# Tuning a minibinder against a SpoIIAA-like protein

Target, a SpoIIAA-like protein or domain from Ohtaekwangia: MQIYLETECALFTYDENSYSIIITWKTPPLSVEFRDNVKTLLSVMEHFKTGKVVSDITNFGILHPDDQEWATSEWFKEAIKVGYSHQAIILPNDAYLQWVIEETGRPVMNTVTTAYFNNLEAAIKWIKQS

Starting binder, 67 residues: ESAPLKAIKEAYEEPPELSPEQRRLFYQAYLYFKSRGDFEDIELEEEDVENPERMKEFASELLRRRQ

The target's site combines loop residues, including Thr27 to Leu30 and Phe60 to Ile62, with helical residues such as Glu33, Tyr96, Trp99 and Glu103. The binder lays its second helix across this surface, flanked by contacts from its other helices. All structures and binding effects here are computed, and none has been tested experimentally.

## Round 1: Y32V and L62V

These mutations bring a large predicted loss against the starting binder. Binder Tyr32 had rested on target Ile62, Pro65 and Thr104, and binder Leu62 on target Trp99. The shorter valines may not reach those surfaces, but no reliable pose emerges to check.

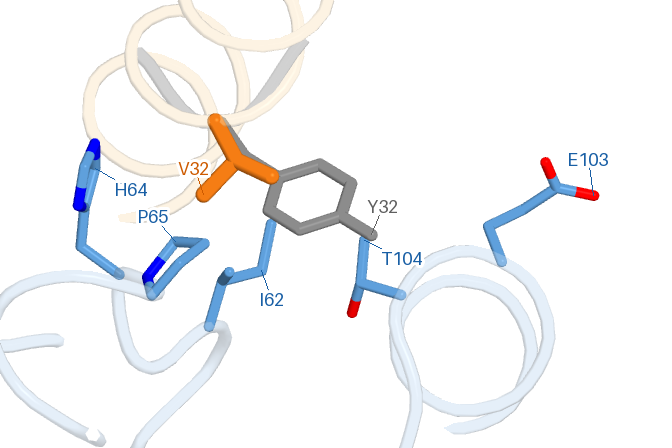
Y32V overlaid on the earlier pose near target Ile62, Pro65 and Thr104, with the old side chain gray, the new one orange and target residues blue. These views use one predicted model apiece and draw its polar contacts as dashes; a bond that most other predictions lack is treated as absent in the text.

## Round 2: P15A and E21A

Predicted binding is stronger, and both mutations enter the running best. Binder position 15, in a loop, makes no lasting target contact either way. Glu21 had leaned on target Thr27 and Pro28, which alanine only grazes, and binder Arg24 loses its hydrogen bond to Thr27. These contacts do not explain the gain.

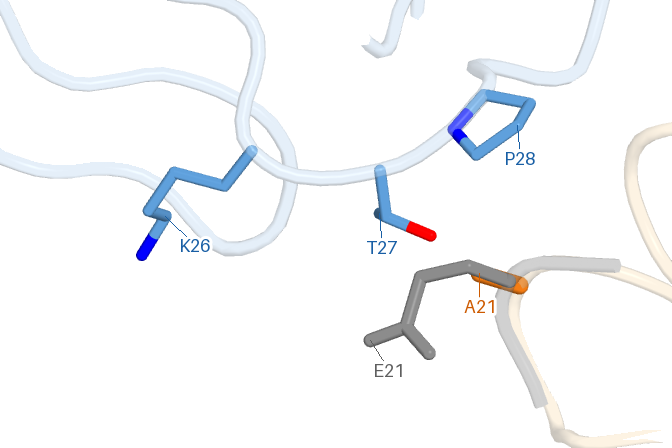
E21A beside target Lys26, Thr27 and Pro28.

## Round 3: I8T, L25P and Y32M

The variant scores far below the running best and has no dependable pose. Binder Ile8 had covered target Ala95, Tyr96 and Trp99, while binder Leu25 met target Gly61, Ile62 and nearby hydrophobic residues. Threonine is more polar, proline may disrupt the second helix, and methionine lacks Tyr32's ring. Any could contribute.

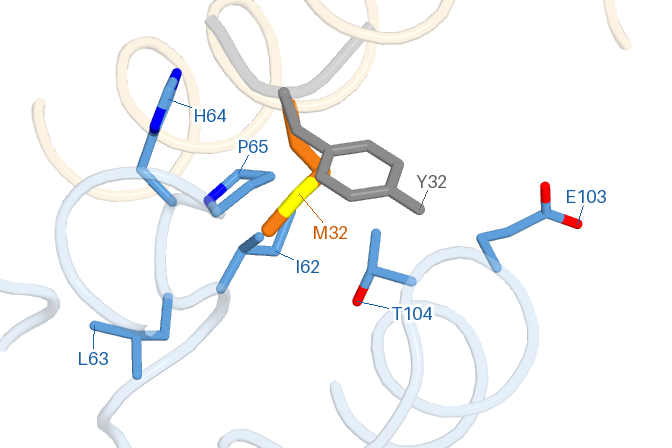
Y32M overlaid on the earlier pose near target Ile62, Pro65 and Thr104.

## Round 4: A3P, L31E and E46Y

A predicted gain makes this the running best, carrying all three mutations forward. Binder Pro3 settles against target Trp99, where alanine had no steady contact; proline rings often stack well on aromatics. Binder Glu31 remains peripheral, and Tyr46 takes over glutamate's contact with target Leu30.

Elsewhere, binder Pro4 reaches target Ile62, and binder Tyr32 gains packing on target Trp99 and a hydrogen bond to Glu103. Binder Ser2, Leu5 and Ile8 give up contacts with target Glu102, Trp99 and Ala95, respectively. No single mutation can be credited for this rearrangement.

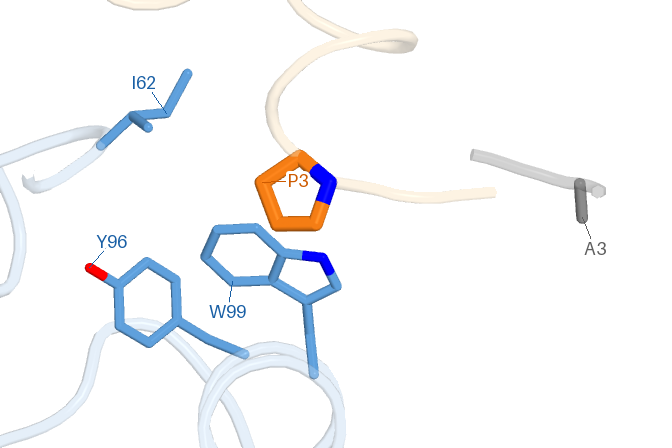
A3P near target Ile62, Tyr96 and Trp99, with the old binder overlaid on the new pose.

## Round 5: R24I and E31K

Predicted binding is much weaker, with no convincing pose. Binder Arg24 had formed salt bridges with target Glu8 and Glu33, packed along Thr27 and Pro28, and hydrogen-bonded to Pro28's backbone. Isoleucine offers none of that polar chemistry. Binder Glu31 only brushed the target, making arginine's removal the likelier cause.

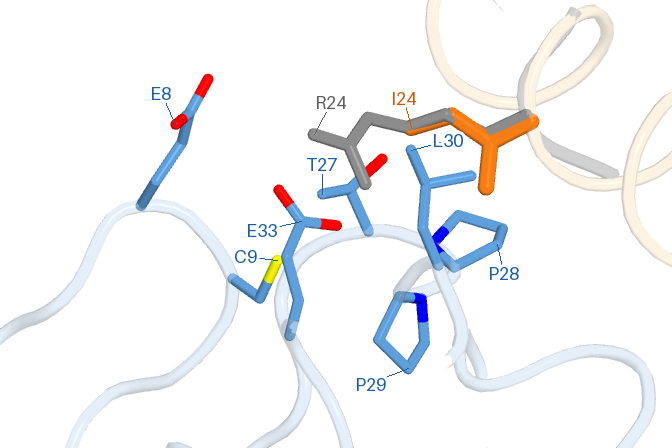
R24I overlaid on the earlier pose near target Glu8, Pro28 and Glu33.

## Round 6: A21G, L25V and Y46N

Together these are expected to hurt badly. Binder Val25 touches target Pro28 instead of leucine's partners, Gly61 and Ile62. Binder Gly21 stays marginal, and Asn46 still meets target Leu30. Although binder Glu31 gains hydrogen bonds, Gln28 and Tyr32 lose packing. Glycine and valine also favor helices less than the residues they replace, which may unsettle the second helix.

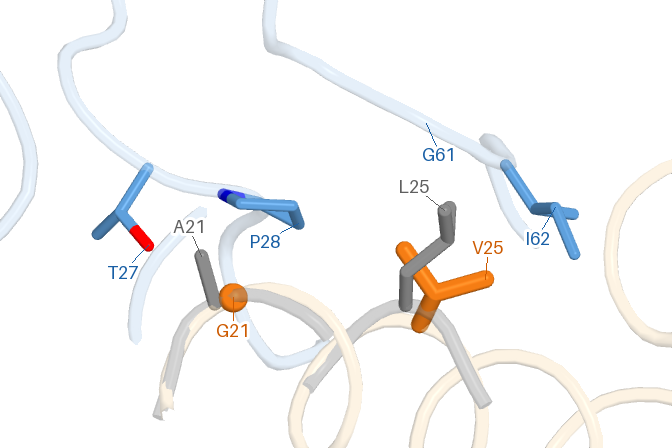
L25V and A21G near target Thr27, Pro28, Gly61 and Ile62.

## Round 7: P4E, L25E and R36N

This combination scores below the running best. Binder Glu4 loses proline's contact with target Trp99, Glu25 loses leucine's with target Ile62, and Asn36 gives up arginine's salt bridge to target Glu103. Binder Pro3 and Tyr32 also leave Trp99. Charged side chains probably suit this nonpolar patch poorly, and a new salt bridge from binder Lys6 to target Asp94 does not make up the difference.

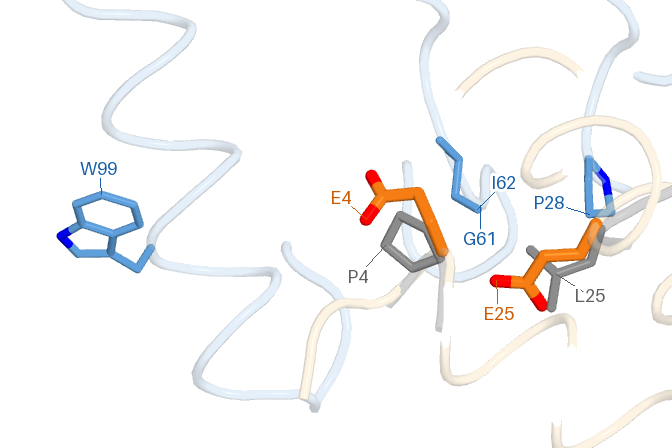
L25E and P4E near target Gly61, Ile62 and Trp99.

## Round 8: R24T, Q28H and Y32P

The result is a large predicted loss, without a trustworthy pose. Binder Gln28 had hydrogen-bonded to the backbone of target Pro29, Phe60 and Ile62, an arrangement histidine's rigid ring may not match. Threonine also removes the binder's charge at position 24, and proline at 32 risks kinking its helix.

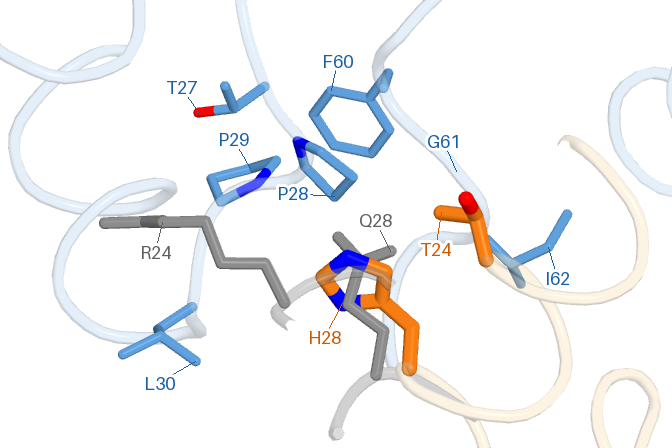
Q28H and R24T near target Pro28, Pro29, Phe60 and Ile62.

## Round 9: P4W and R24H

The pair scores far below the running best, and its placement is uncertain. Tryptophan may crowd the space binder Pro4 filled against target Ile62 and Trp99. Histidine, shorter than arginine and mostly neutral, is unlikely to bridge target Glu8 and Glu33.

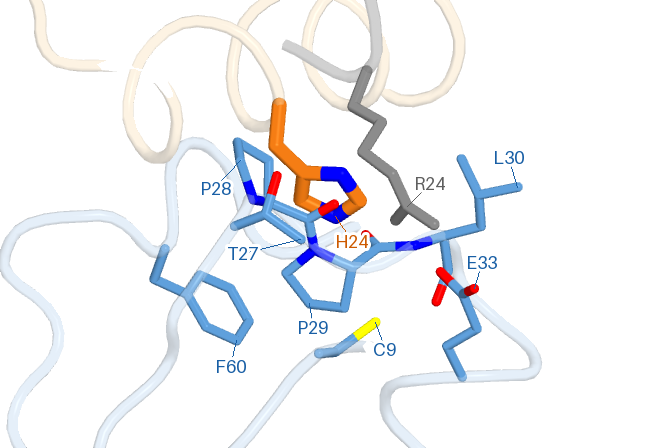
R24H overlaid on the earlier pose near target Thr27, Pro28 and Glu33.

## Round 10: P3A, A21D and Q28G

Predicted binding becomes far weaker, with no reliable pose. Glycine removes the binder's Gln28 amide, which linked the backbones of two target loops. Earlier designs docked with Ala3, and binder position 21 only skimmed the target, so Q28G is the leading suspect, though it is not isolated.

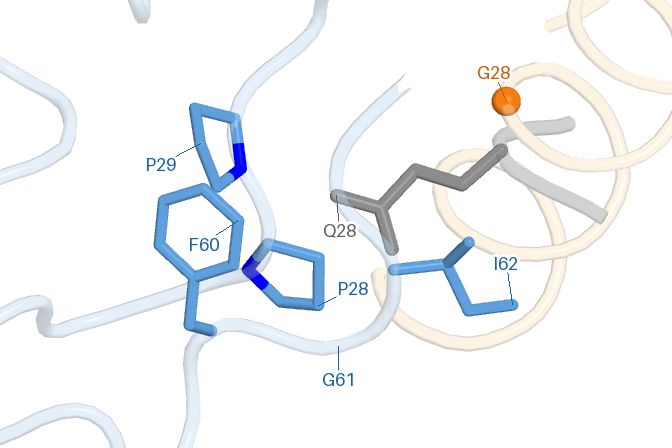
Q28G overlaid on the earlier pose near target Pro29, Phe60 and Ile62.

## Round 11: P4I and Y32W

These substitutions are expected to hurt substantially. Binder Ile4 keeps target Ile62 but trades Trp99 for Val100. Binder Trp32 retains target Ile62 and Pro65, yet loses Trp99 and the hydrogen bond to Glu103, and binder Arg36's salt bridge to Glu103 disappears too. A larger ring seems unable to replace tyrosine's shape and hydroxyl.

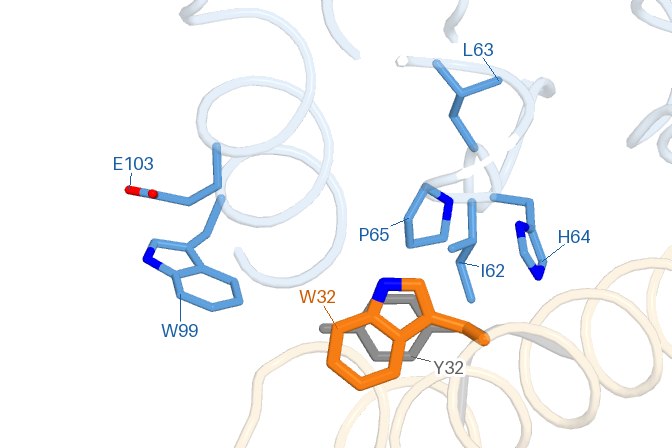
Y32W among target Ile62, Pro65, Trp99 and Glu103.

## Round 12: L25V and A29K

A large predicted loss follows. Binder Val25 again meets target Pro28 instead of Gly61 and Ile62. Binder Lys29 presses on target Ile62, which alanine hardly reached, while binder Pro3 and Pro4 both leave target Trp99. Lysine may displace the first helix, though valine's repeated shift also points to position 25.

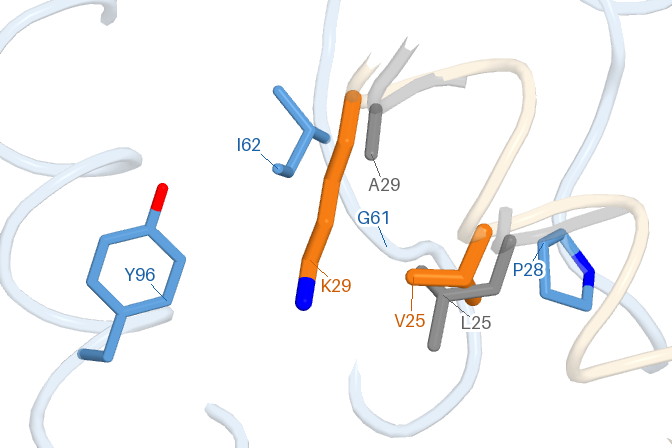
L25V and A29K near target Pro28, Gly61, Ile62 and Tyr96.

## Round 13: P3Y and S35Q

The design scores well below the running best, by a large margin. Binder Tyr3 lies on target Gly61, Ile62, Tyr96 and Leu97 instead of Trp99, and binder Gln35 engages target His64 and Pro65 more fully than serine did. However, binder Pro4 and Tyr32 lose Trp99, and Tyr32's hydrogen bond to target Glu103 goes. The added packing apparently costs more useful contacts.

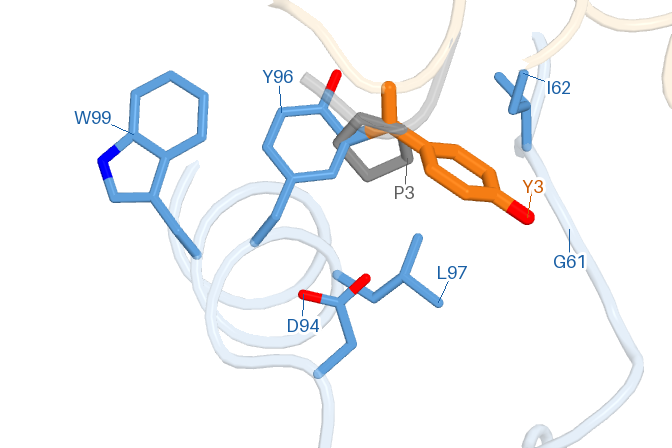
P3Y near target Gly61, Ile62, Tyr96, Leu97 and Trp99.

## Round 14: R24Y and Y46F

Predicted binding drops sharply, and no credible pose remains. Phenylalanine preserves the binder ring that lay on target Leu30, so it looks the milder mutation. Tyrosine at binder position 24 cannot form arginine's salt bridges with target Glu8 and Glu33, a more plausible source of the loss.

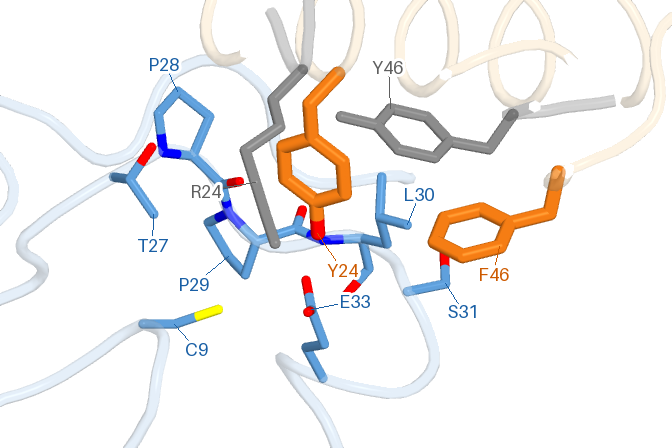
R24Y and Y46F overlaid on the earlier pose near target Pro28, Leu30 and Glu33.

## Round 15: S2P and Y46L

This pair is expected to hurt. Binder Pro2 touches target Trp99 as serine did, but binder Leu46 only grazes target Leu30, which binder Val49 now contacts. Binder Pro4 and Tyr32 also come off Trp99. Either mutation could have nudged the binder away from that ring.

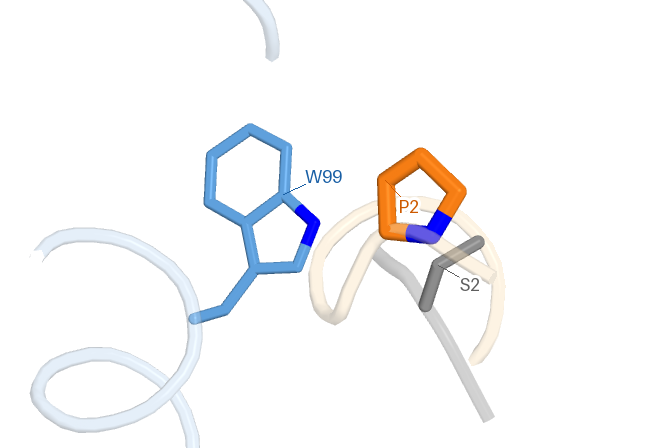
S2P beside target Trp99.

## Round 16: R24Y and E31T

The variant scores far below the running best and lacks a dependable pose. Binder Glu31 had only skimmed target Ser31 and His64. R24Y has now given this outcome with different companion mutations, strengthening the inference that the target's acidic pair needs arginine's charge and reach.

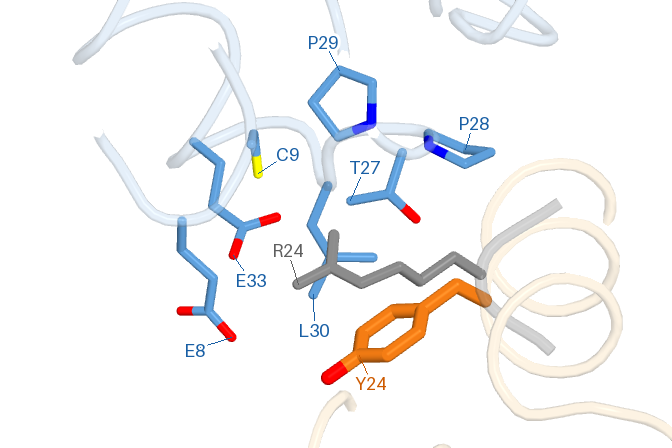
R24Y overlaid on the earlier pose near target Glu8, Pro28 and Glu33.

## Round 17: R24S and L25A

Shrinking both side chains gives a large predicted loss and leaves the pose unresolved. Binder Ser24 is too short and uncharged to bridge the target's glutamates, and binder Ala25 offers little to cover target Gly61 and Ile62. Both changes may matter.

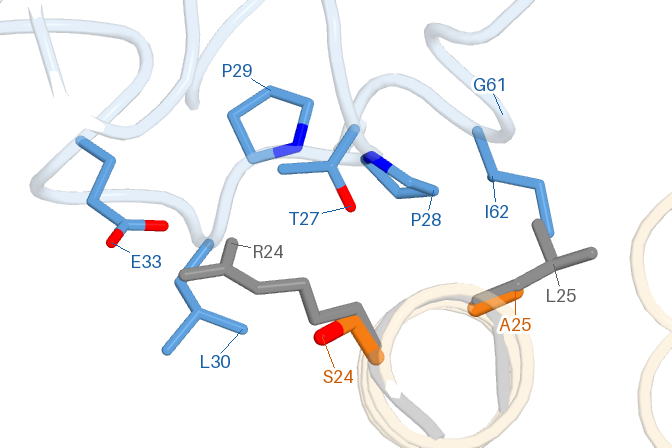
R24S and L25A overlaid on the earlier pose near target Pro28, Glu33, Gly61 and Ile62.

## Round 18: P4F and Y32K

Predicted binding is much weaker, with no reliable placement. Binder Pro4 and Tyr32 had both packed on target Ile62 and Trp99. Phenylalanine may be too bulky for proline's niche, while lysine, although it could attract target Glu103, lacks tyrosine's flat packing surface.

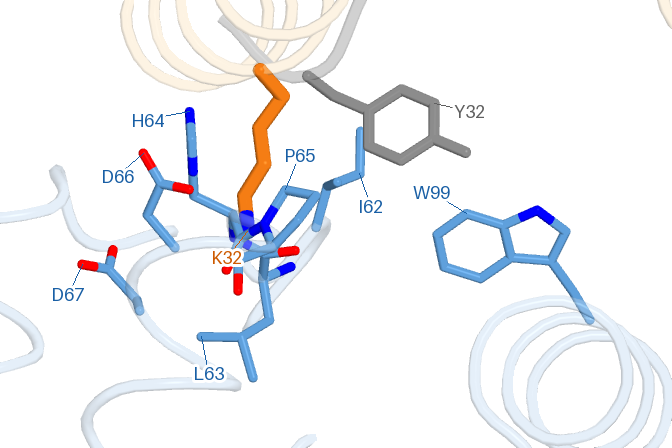
Y32K overlaid on the earlier pose near target Ile62, Pro65 and Trp99.

## What the predictions favor

The overall best comes from round 4 and carries A3P, P15A, E21A, L31E and E46Y. It scores far above the starting binder, and its interface is modeled with confidence.

Final binder: ESPPLKAIKEAYEEAPELSPAQRRLFYQAYEYFKSRGDFEDIELEYEDVENPERMKEFASELLRRRQ

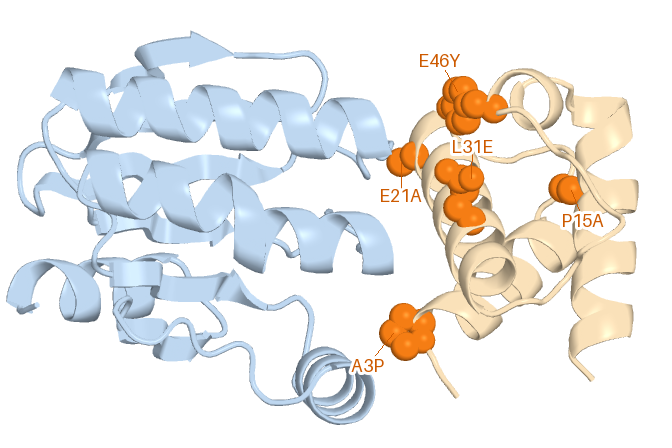
The final complex, with the target pale blue, the binder pale orange and side chains that differ from the start shown as orange spheres.

Because mutations always came in groups, individual preferences remain inferences. The predictions favor a binder anchored by its second helix. Arg24 supplies a long, positive side chain for target Glu8 and Glu33, and Leu25 gives nonpolar cover to target Gly61 and Ile62. Gln28 offers an amide to the target's loop backbones. Tyr32 combines a ring against target Ile62, Pro65 and Trp99 with a hydrogen bond to Glu103, which binder Arg36 also engages.

Around that helix, the models favor compact prolines at binder positions 3 and 4 against target Trp99, and tyrosine at 46 over target Leu30. They argue against replacing binder Arg24, Gln28 or Tyr32, shortening or charging Leu25, putting proline or glycine in the second helix, and adding bulk that draws the binder away from target Trp99 and Glu103.